# Nanobody variants against a STAS/SEC14 domain-containing protein

The target is a STAS/SEC14 domain-containing protein from Cytophagales.

Target sequence: MKNDKSEFMEVVFHKTSKTLELIWLEKTLRLSDRLFRQELKKQTQWVKEHHPTNILIDATQFVFPIAPPTQTWINDQIHCAFTKAGIGKIGILKSIEFISQLSIEQTIEANTQPGLKLKIFEARQTAFDWLMA

Starting nanobody, numbered sequentially rather than by an antibody scheme: QVQLQESGGGLVQAGGSLRLSCAASGSDLRFFAFGWYRQAPGKEREQVAGILTNGRTAYADSVKGRFTISRDNDTVYLQMNSLKPEDTAVYYCAAFDYDVTRKPARQVYWGQGTQVTVSS

Modelled complex:
């Protein structure tokens, strides 16, 4: 089944690098917590479909402050699922919106999945270089 | 409903300092994040600084090293040092409500603003 776009994200799979690129859109202004959780569950389905080893998240247009209970849910459900699917690294391009970006940083700090490395970058090429290292 | 009141603006010479305060009142503020924003005449409102409940902060490049955001319970501060004429603007406090039980969720509350004028 081909499912390479949603209302809030674009998805690109890079076969050579085995990297799933997830691009948040400006429409994230209209997210609710429920819709955000649904979008993250779609990410786990795309991981199952494409079998990447790495994820690149373009959060530059991500304008949704992640609440602390949702940060916990992400660790327990989403990051756990990524680890079980063999994801080793997630690179994240920094949001231009301060509160949203701080909530992303807080979410990363809450990660307890030992085999999963997450890192924030300002430039796409630097993130790709880190993912391939 | 959250109410925000800024204070501490005024006229200051370049190189001087000001401390802005934002008093927040309303219901449970545990899930609130706060930010300072500014709008100069003829320009769009821009982000200055943000702070989460755990004290983590972010700053615009133009103010890094000069401005410090902090919070003390339900009061948010912006310490502004080494002020420049380009810092002249109306400064707004904003509160970001993350309480997922509230409808509509993710409401943003704004203060009325306080004028900062930096003379050369």

Nothing here is tested at the bench: all structures and effects on binding are model predictions.

## 1. p.Gly50Ser

Binder Gly50, in CDR2, grazes target Phe98, Ile99 and Leu102. With serine there, computed binding is essentially unchanged, and the parent sequence stays. Ser50 rests against target Phe98, while binder Gln47 loses contact with target Glu97. A small side chain seems to fit without adding anything.

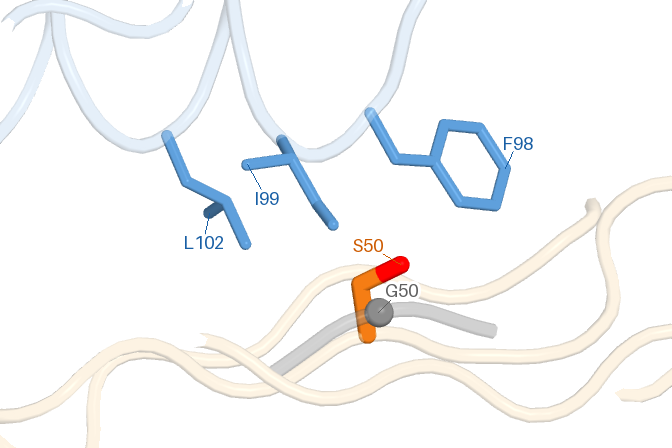
p.Gly50Ser beside target Phe98, Ile99 and Leu102, with the old residue gray, the new one orange and the target's residues blue. Each close-up shows one of several predicted models, with close polar atoms joined by dashes; some don't hold up in repeat predictions, and the text doesn't count them.

## 2. p.Ala33Ser + p.Phe96Leu

Binder Ala33 (CDR1) and Phe96 (CDR3) both lie against target Ile99. The variant scores far below the parent sequence and cannot be placed reliably on the target. Added polarity or the missing ring could spoil the hydrophobic cover around Ile99, but the effects cannot be separated.

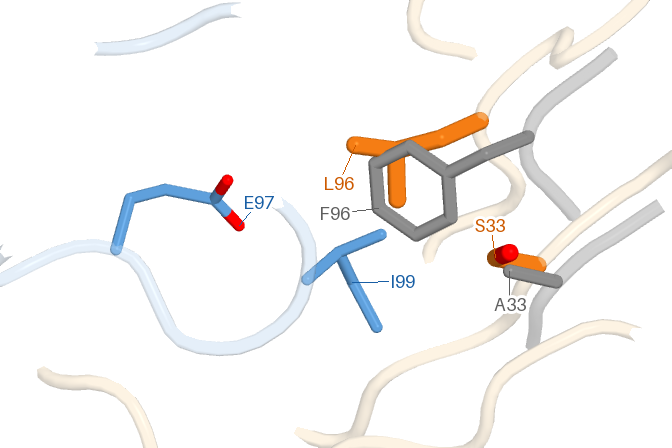
p.Ala33Ser + p.Phe96Leu with target Glu97 and Ile99.

## 3. p.Gly50Ile

Isoleucine replaces the binder glycine that skims target Phe98, Ile99 and Leu102. Computed binding goes down sharply, and no trustworthy complex emerges. The branched side chain suits these hydrophobic neighbors chemically, so lack of room is the likelier problem.

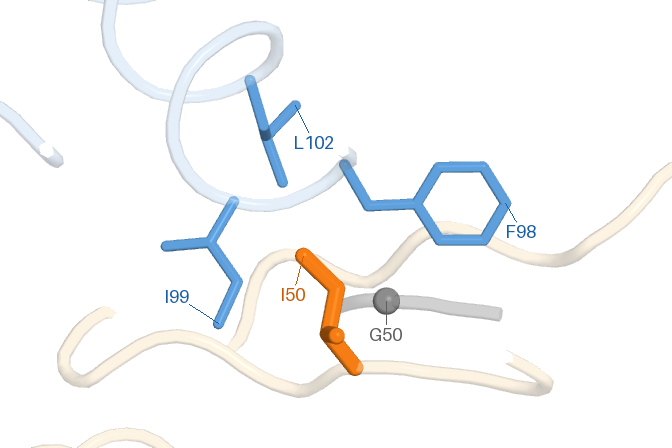
p.Gly50Ile with target Phe98, Ile99 and Leu102.

## 4. p.Ala33Ile

This mutation enlarges binder Ala33, whose methyl group meets target Ile99. The result is a much poorer predicted binder, with an uncertain orientation. Alanine may already fill the available space.

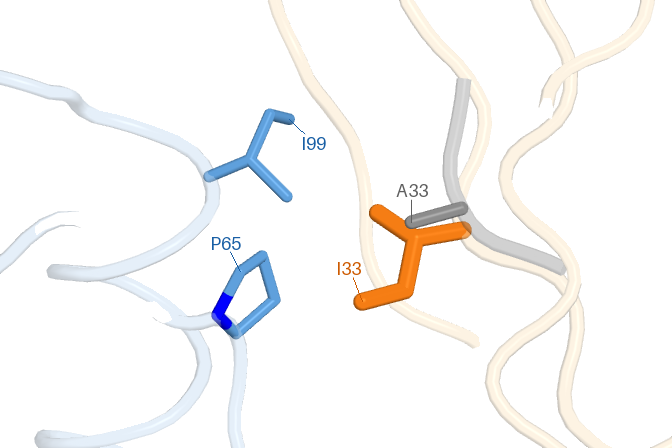
p.Ala33Ile with target Pro65 and Ile99.

## 5. p.Val100Leu + p.Arg106Tyr

In the binder's CDR3, Val100 touches target Asp33, while Arg106 leans on target Phe64 and hydrogen-bonds to the backbone of target Leu29. The pair underperforms in silico. Leu100 keeps Asp33 and adds target Ala67, and Tyr106 shifts to target Val63 and Pro65. The new packing may not make up for the arginine's lost contacts, though either mutation could be responsible.

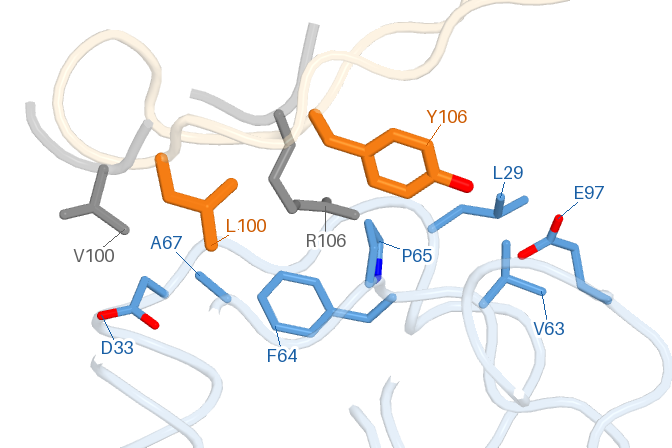
p.Val100Leu + p.Arg106Tyr with target Leu29, Asp33, Val63, Phe64, Pro65 and Ala67.

## 6. p.Gly50Glu

Binder Gly50, in light contact with target Phe98, Ile99 and Leu102, becomes glutamate. This variant scores far below the parent sequence, and its placement is unreliable. Crowding is again plausible, perhaps compounded by burying a charge among nonpolar residues.

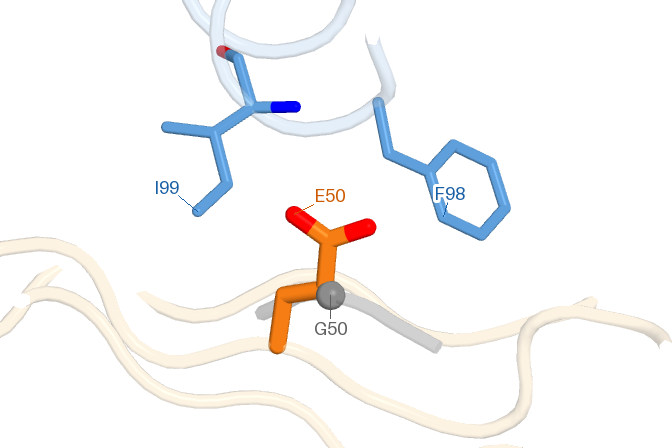
p.Gly50Glu with target Phe98 and Ile99.

## 7. p.Tyr59Asn + p.Arg106Gly

Binder Tyr59 (CDR2) only brushes target Phe98, whereas Arg106 engages target Phe64 and the Leu29 backbone. Computed binding goes down, and the model settles on no dependable arrangement. Glycine may loosen CDR3, or losing the tyrosine may disturb the nanobody's own packing.

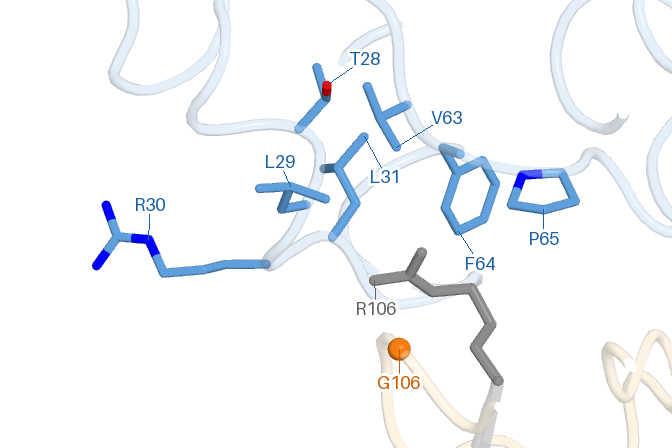
p.Arg106Gly, laid onto the earlier design's pose, near target Leu29, Phe64 and Pro65.

## 8. p.Leu52Lys + p.Thr57Ser

In CDR2, binder Leu52 nestles against target Ile99, Leu102 and Gln106, and Thr57 grazes target Leu102. The variant underperforms badly in silico, with no credible docking. A charge in place of the well-packed leucine is the likelier cause, although it is not tested alone.

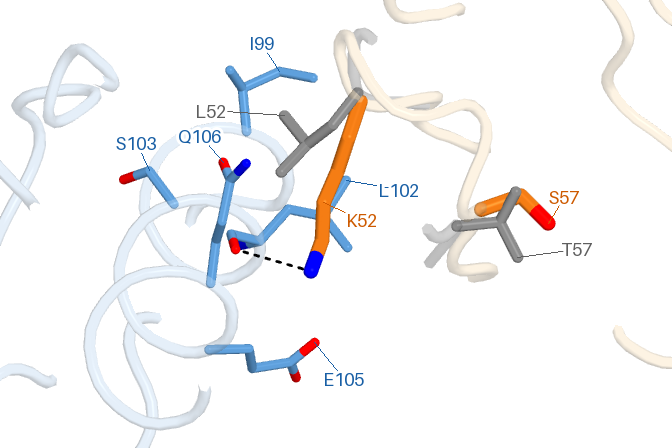
p.Leu52Lys + p.Thr57Ser with target Ile99, Leu102 and Gln106.

## 9. p.Gly50Tyr

An aromatic ring goes in at binder Gly50, at the edge of contact with target Phe98, Ile99 and Leu102. It makes a far poorer predicted binder, whose position cannot be trusted. The ring probably needs more space than this gap offers.

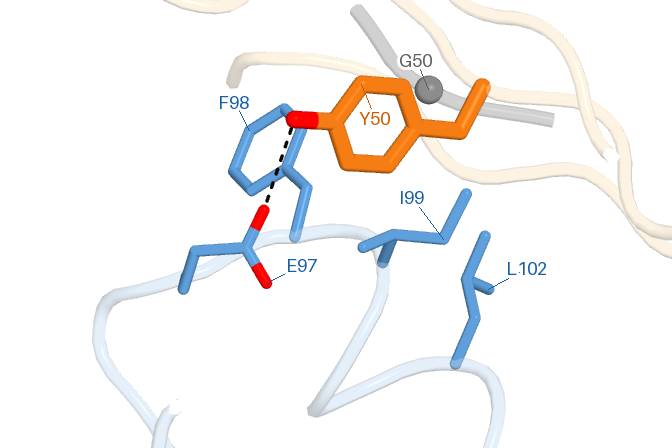
p.Gly50Tyr with target Glu97, Phe98, Ile99 and Leu102.

## 10. p.Arg56Asn

Binder Arg56 (CDR2) lies on target Leu102 and forms salt bridges with target Glu105 and Glu109. The variant scores level with the parent sequence, which is kept. Asn56 only just reaches Leu102 and Glu109. The salt bridges evidently count for little, perhaps because water competes well for these charges.

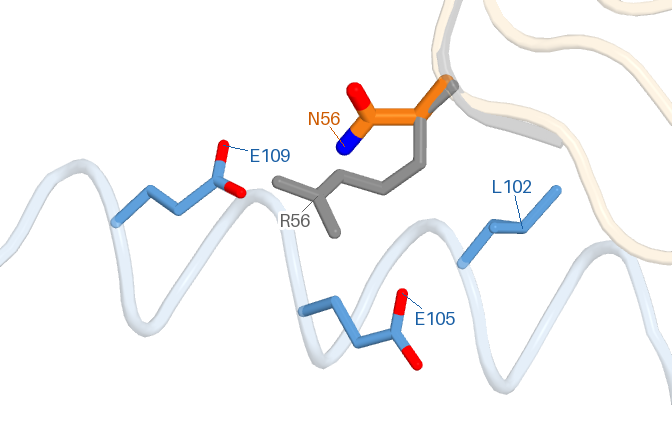
p.Arg56Asn with target Leu102, Glu105 and Glu109.

## 11. p.Lys103Asp

This mutation reverses the charge of binder Lys103, a CDR3 residue with no lasting target contact. The variant outperforms the parent sequence in silico and replaces it. Asp103 also stays clear of the target, but neighboring binder Pro104 now meets target Ser32. The loop's shape or electrostatics may have changed; the contacts do not establish why.

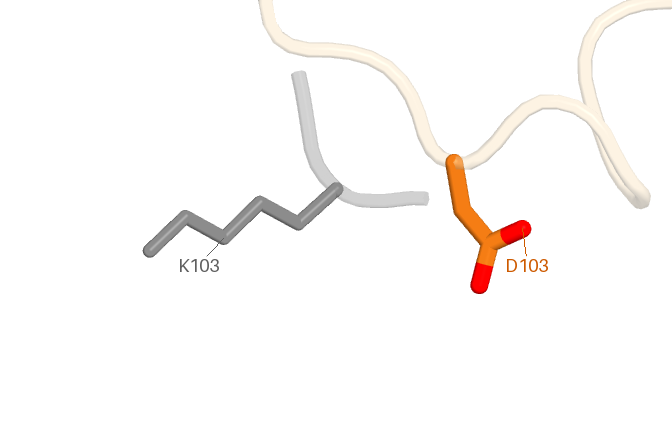
p.Lys103Asp, with the old binder laid onto the new pose and no target residue near enough to draw.

## 12. p.Tyr98Leu

Binder Tyr98, in CDR3, spreads across target Pro65, Ala67, Pro68 and Ile99. Computed binding goes up with leucine, and this becomes the parent sequence. Leu98 retains only Pro65 and Ala67. Binder Pro104 also leaves target Ser32, and a hydrogen bond from binder Tyr37 to target Glu97 disappears. These losses do not explain the gain, though a smaller aliphatic side chain may sit more easily on this proline-rich stretch.

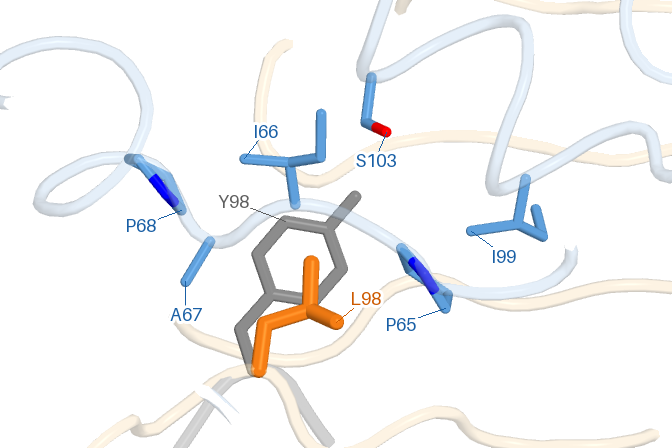
p.Tyr98Leu with target Pro65, Ala67, Pro68 and Ile99.

## 13. p.Leu52Arg + p.Tyr59Lys

Binder Leu52 now contacts target Leu102 and Gln106, and Tyr59 skims target Phe98. The variant scores well below the parent sequence. Arg52 hydrogen-bonds to target Gln106 and the Ile66 backbone and lies against target Leu102 and Ser103. Lys59 remains marginal, and binder Arg56 loses Leu102. As with lysine at 52, burying a charge may be costly, even with new hydrogen bonds, but neither case isolates that position.

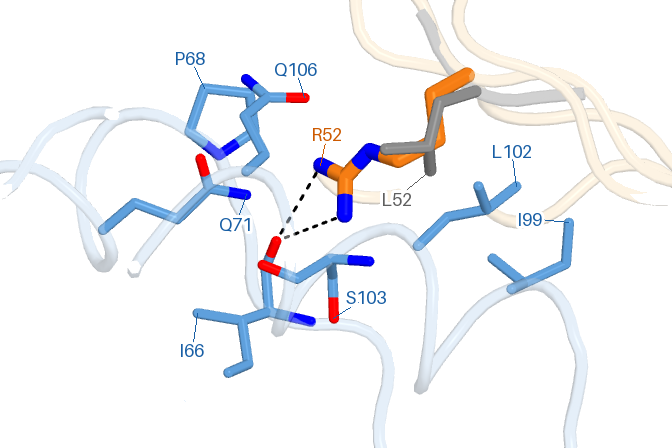
p.Leu52Arg with target Ile66, Leu102, Ser103 and Gln106.

## 14. p.Ala33Trp + p.Val100Arg

Binder Ala33 sits against target Ile99, and Val100 against target Asp33. Computed binding goes down steeply. Trp33 reaches target Pro65, Ile66, Pro68, Ile99 and Ser103. Arg100 does not pair with Asp33, turning instead to target Phe64 and hydrogen-bonding to the Pro65 backbone, while binder Leu98 loses Pro65. Crowding at binder position 33 would fit the isoleucine result, although the arginine may contribute.

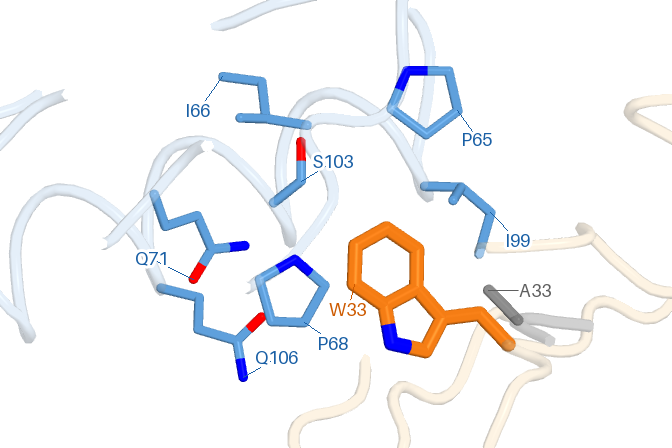
p.Ala33Trp with target Pro65, Ile66, Pro68, Ile99 and Ser103.

## 15. p.Leu98Phe + p.Val100Pro

Binder Leu98 rests on target Pro65 and Ala67, and Val100 on target Asp33. Together the mutations give a poorer predicted binder. The new binder Phe98 adds target Ile66 and Ile99, while Pro100 only grazes target Asp33, Ala67 and Pro69. Restoring a ring may undo leucine's advantage, or proline may constrain the loop unfavorably.

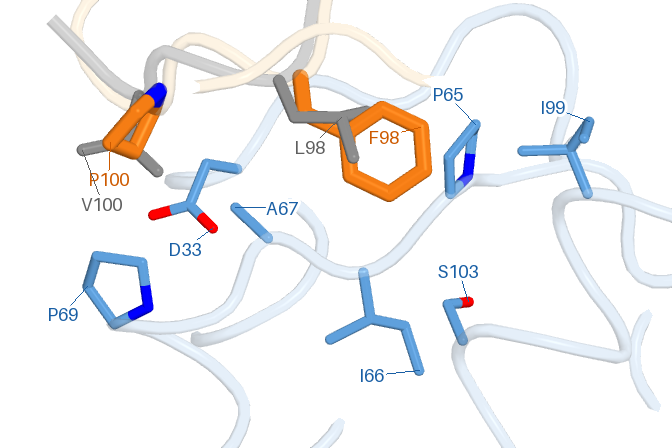
p.Leu98Phe + p.Val100Pro with target Asp33, Pro65, Ile66, Ala67, Pro69 and Ile99.

## 16. p.Arg106Pro

In the current parent sequence, binder Arg106 lies along target Phe64 and Pro65. The proline variant performs about equally in silico and is not carried forward. Pro106 keeps only Phe64. That contact, missing with tyrosine earlier, may matter more than the arginine's charge.

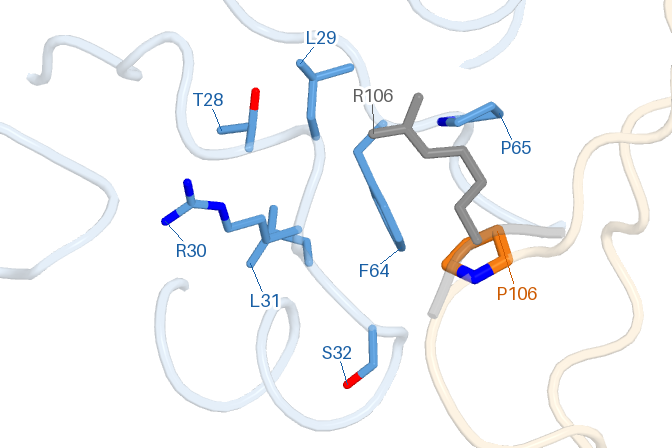
p.Arg106Pro with target Phe64 and Pro65.

## 17. p.Gly50Gln

Glutamine takes the place of binder Gly50, still loosely touching target Phe98, Ile99 and Leu102. The variant scores far below the parent sequence and yields no reliable complex. Since neutral glutamine fares like glutamate, size rather than charge is the likely common problem.

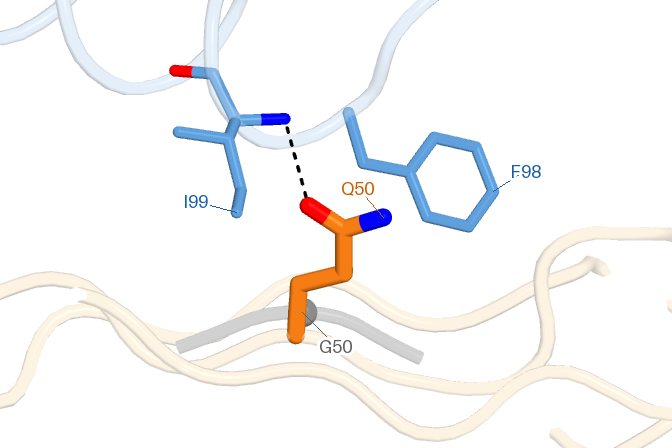
p.Gly50Gln with target Phe98 and Ile99.

## 18. p.Asn54Asp + p.Val100Ile

Binder Asn54 (CDR2) hydrogen-bonds to target Gln106, and Val100 touches target Asp33. This variant is a better predicted binder and becomes the parent sequence. Asp54 preserves the hydrogen bond, and Ile100 extends from Asp33 to target Pro69. Binder Arg56 gains contact with target Gln106 but gives up the Glu105 salt bridge, and binder Leu98 leaves target Ala67. Isoleucine may help by adding reach while keeping valine's branching, but the credit belongs to the pair.

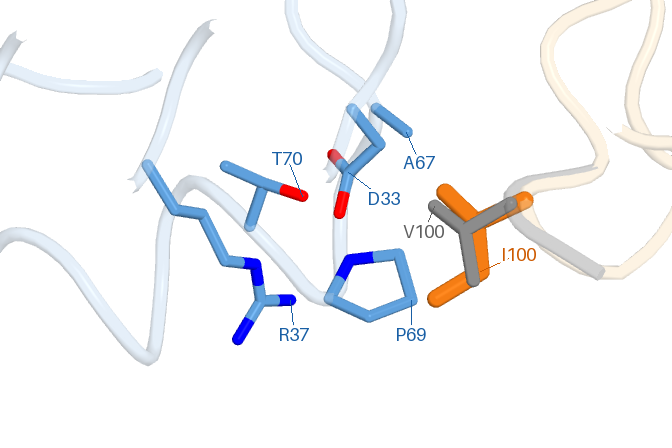
p.Val100Ile with target Asp33, Ala67 and Pro69.

## The best design and what the target favors

The best design carries p.Asn54Asp + p.Tyr98Leu + p.Val100Ile + p.Lys103Asp. It far outperforms the starting nanobody in silico, and its interface is modelled with confidence.

Final sequence: QVQLQESGGGLVQAGGSLRLSCAASGSDLRFFAFGWYRQAPGKEREQVAGILTDGRTAYADSVKGRFTISRDNDTVYLQMNSLKPEDTAVYYCAAFDLDITRDPARQVYWGQGTQVTVSS

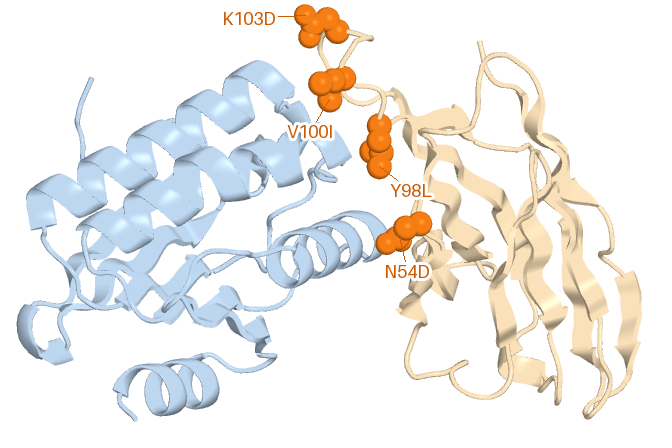
The whole final complex, with the target pale blue, the binder pale orange and side chains that differ from the start as orange spheres.

The predictions favor a close, nonpolar fit around target Phe98, Ile99 and Leu102. Binder Ala33 and Phe96 cover Ile99, Ala58 meets Phe98 and Leu102, and Leu52 lies on Leu102 and target Gln106. Polar contacts flank this patch: framework Gln47 hydrogen-bonds to the backbone of target Ile96 and Phe98, and binder Asp54 to target Gln106.

In CDR3, the favored combination has aliphatic Leu98 on target Pro65 and branched Ile100 on target Asp33 and Pro69. Aspartate is preferred to lysine at binder position 103, despite making no steady contact. Arginine or proline at binder position 106 can cover target Phe64, and the salt bridges of binder Arg56 appear dispensable.

The predictions argue against anything larger than serine at binder position 50, against enlarging Ala33 and, less certainly, against a positive charge at 52. They favor a snug fit over added bulk, even when a bigger side chain touches more of the target.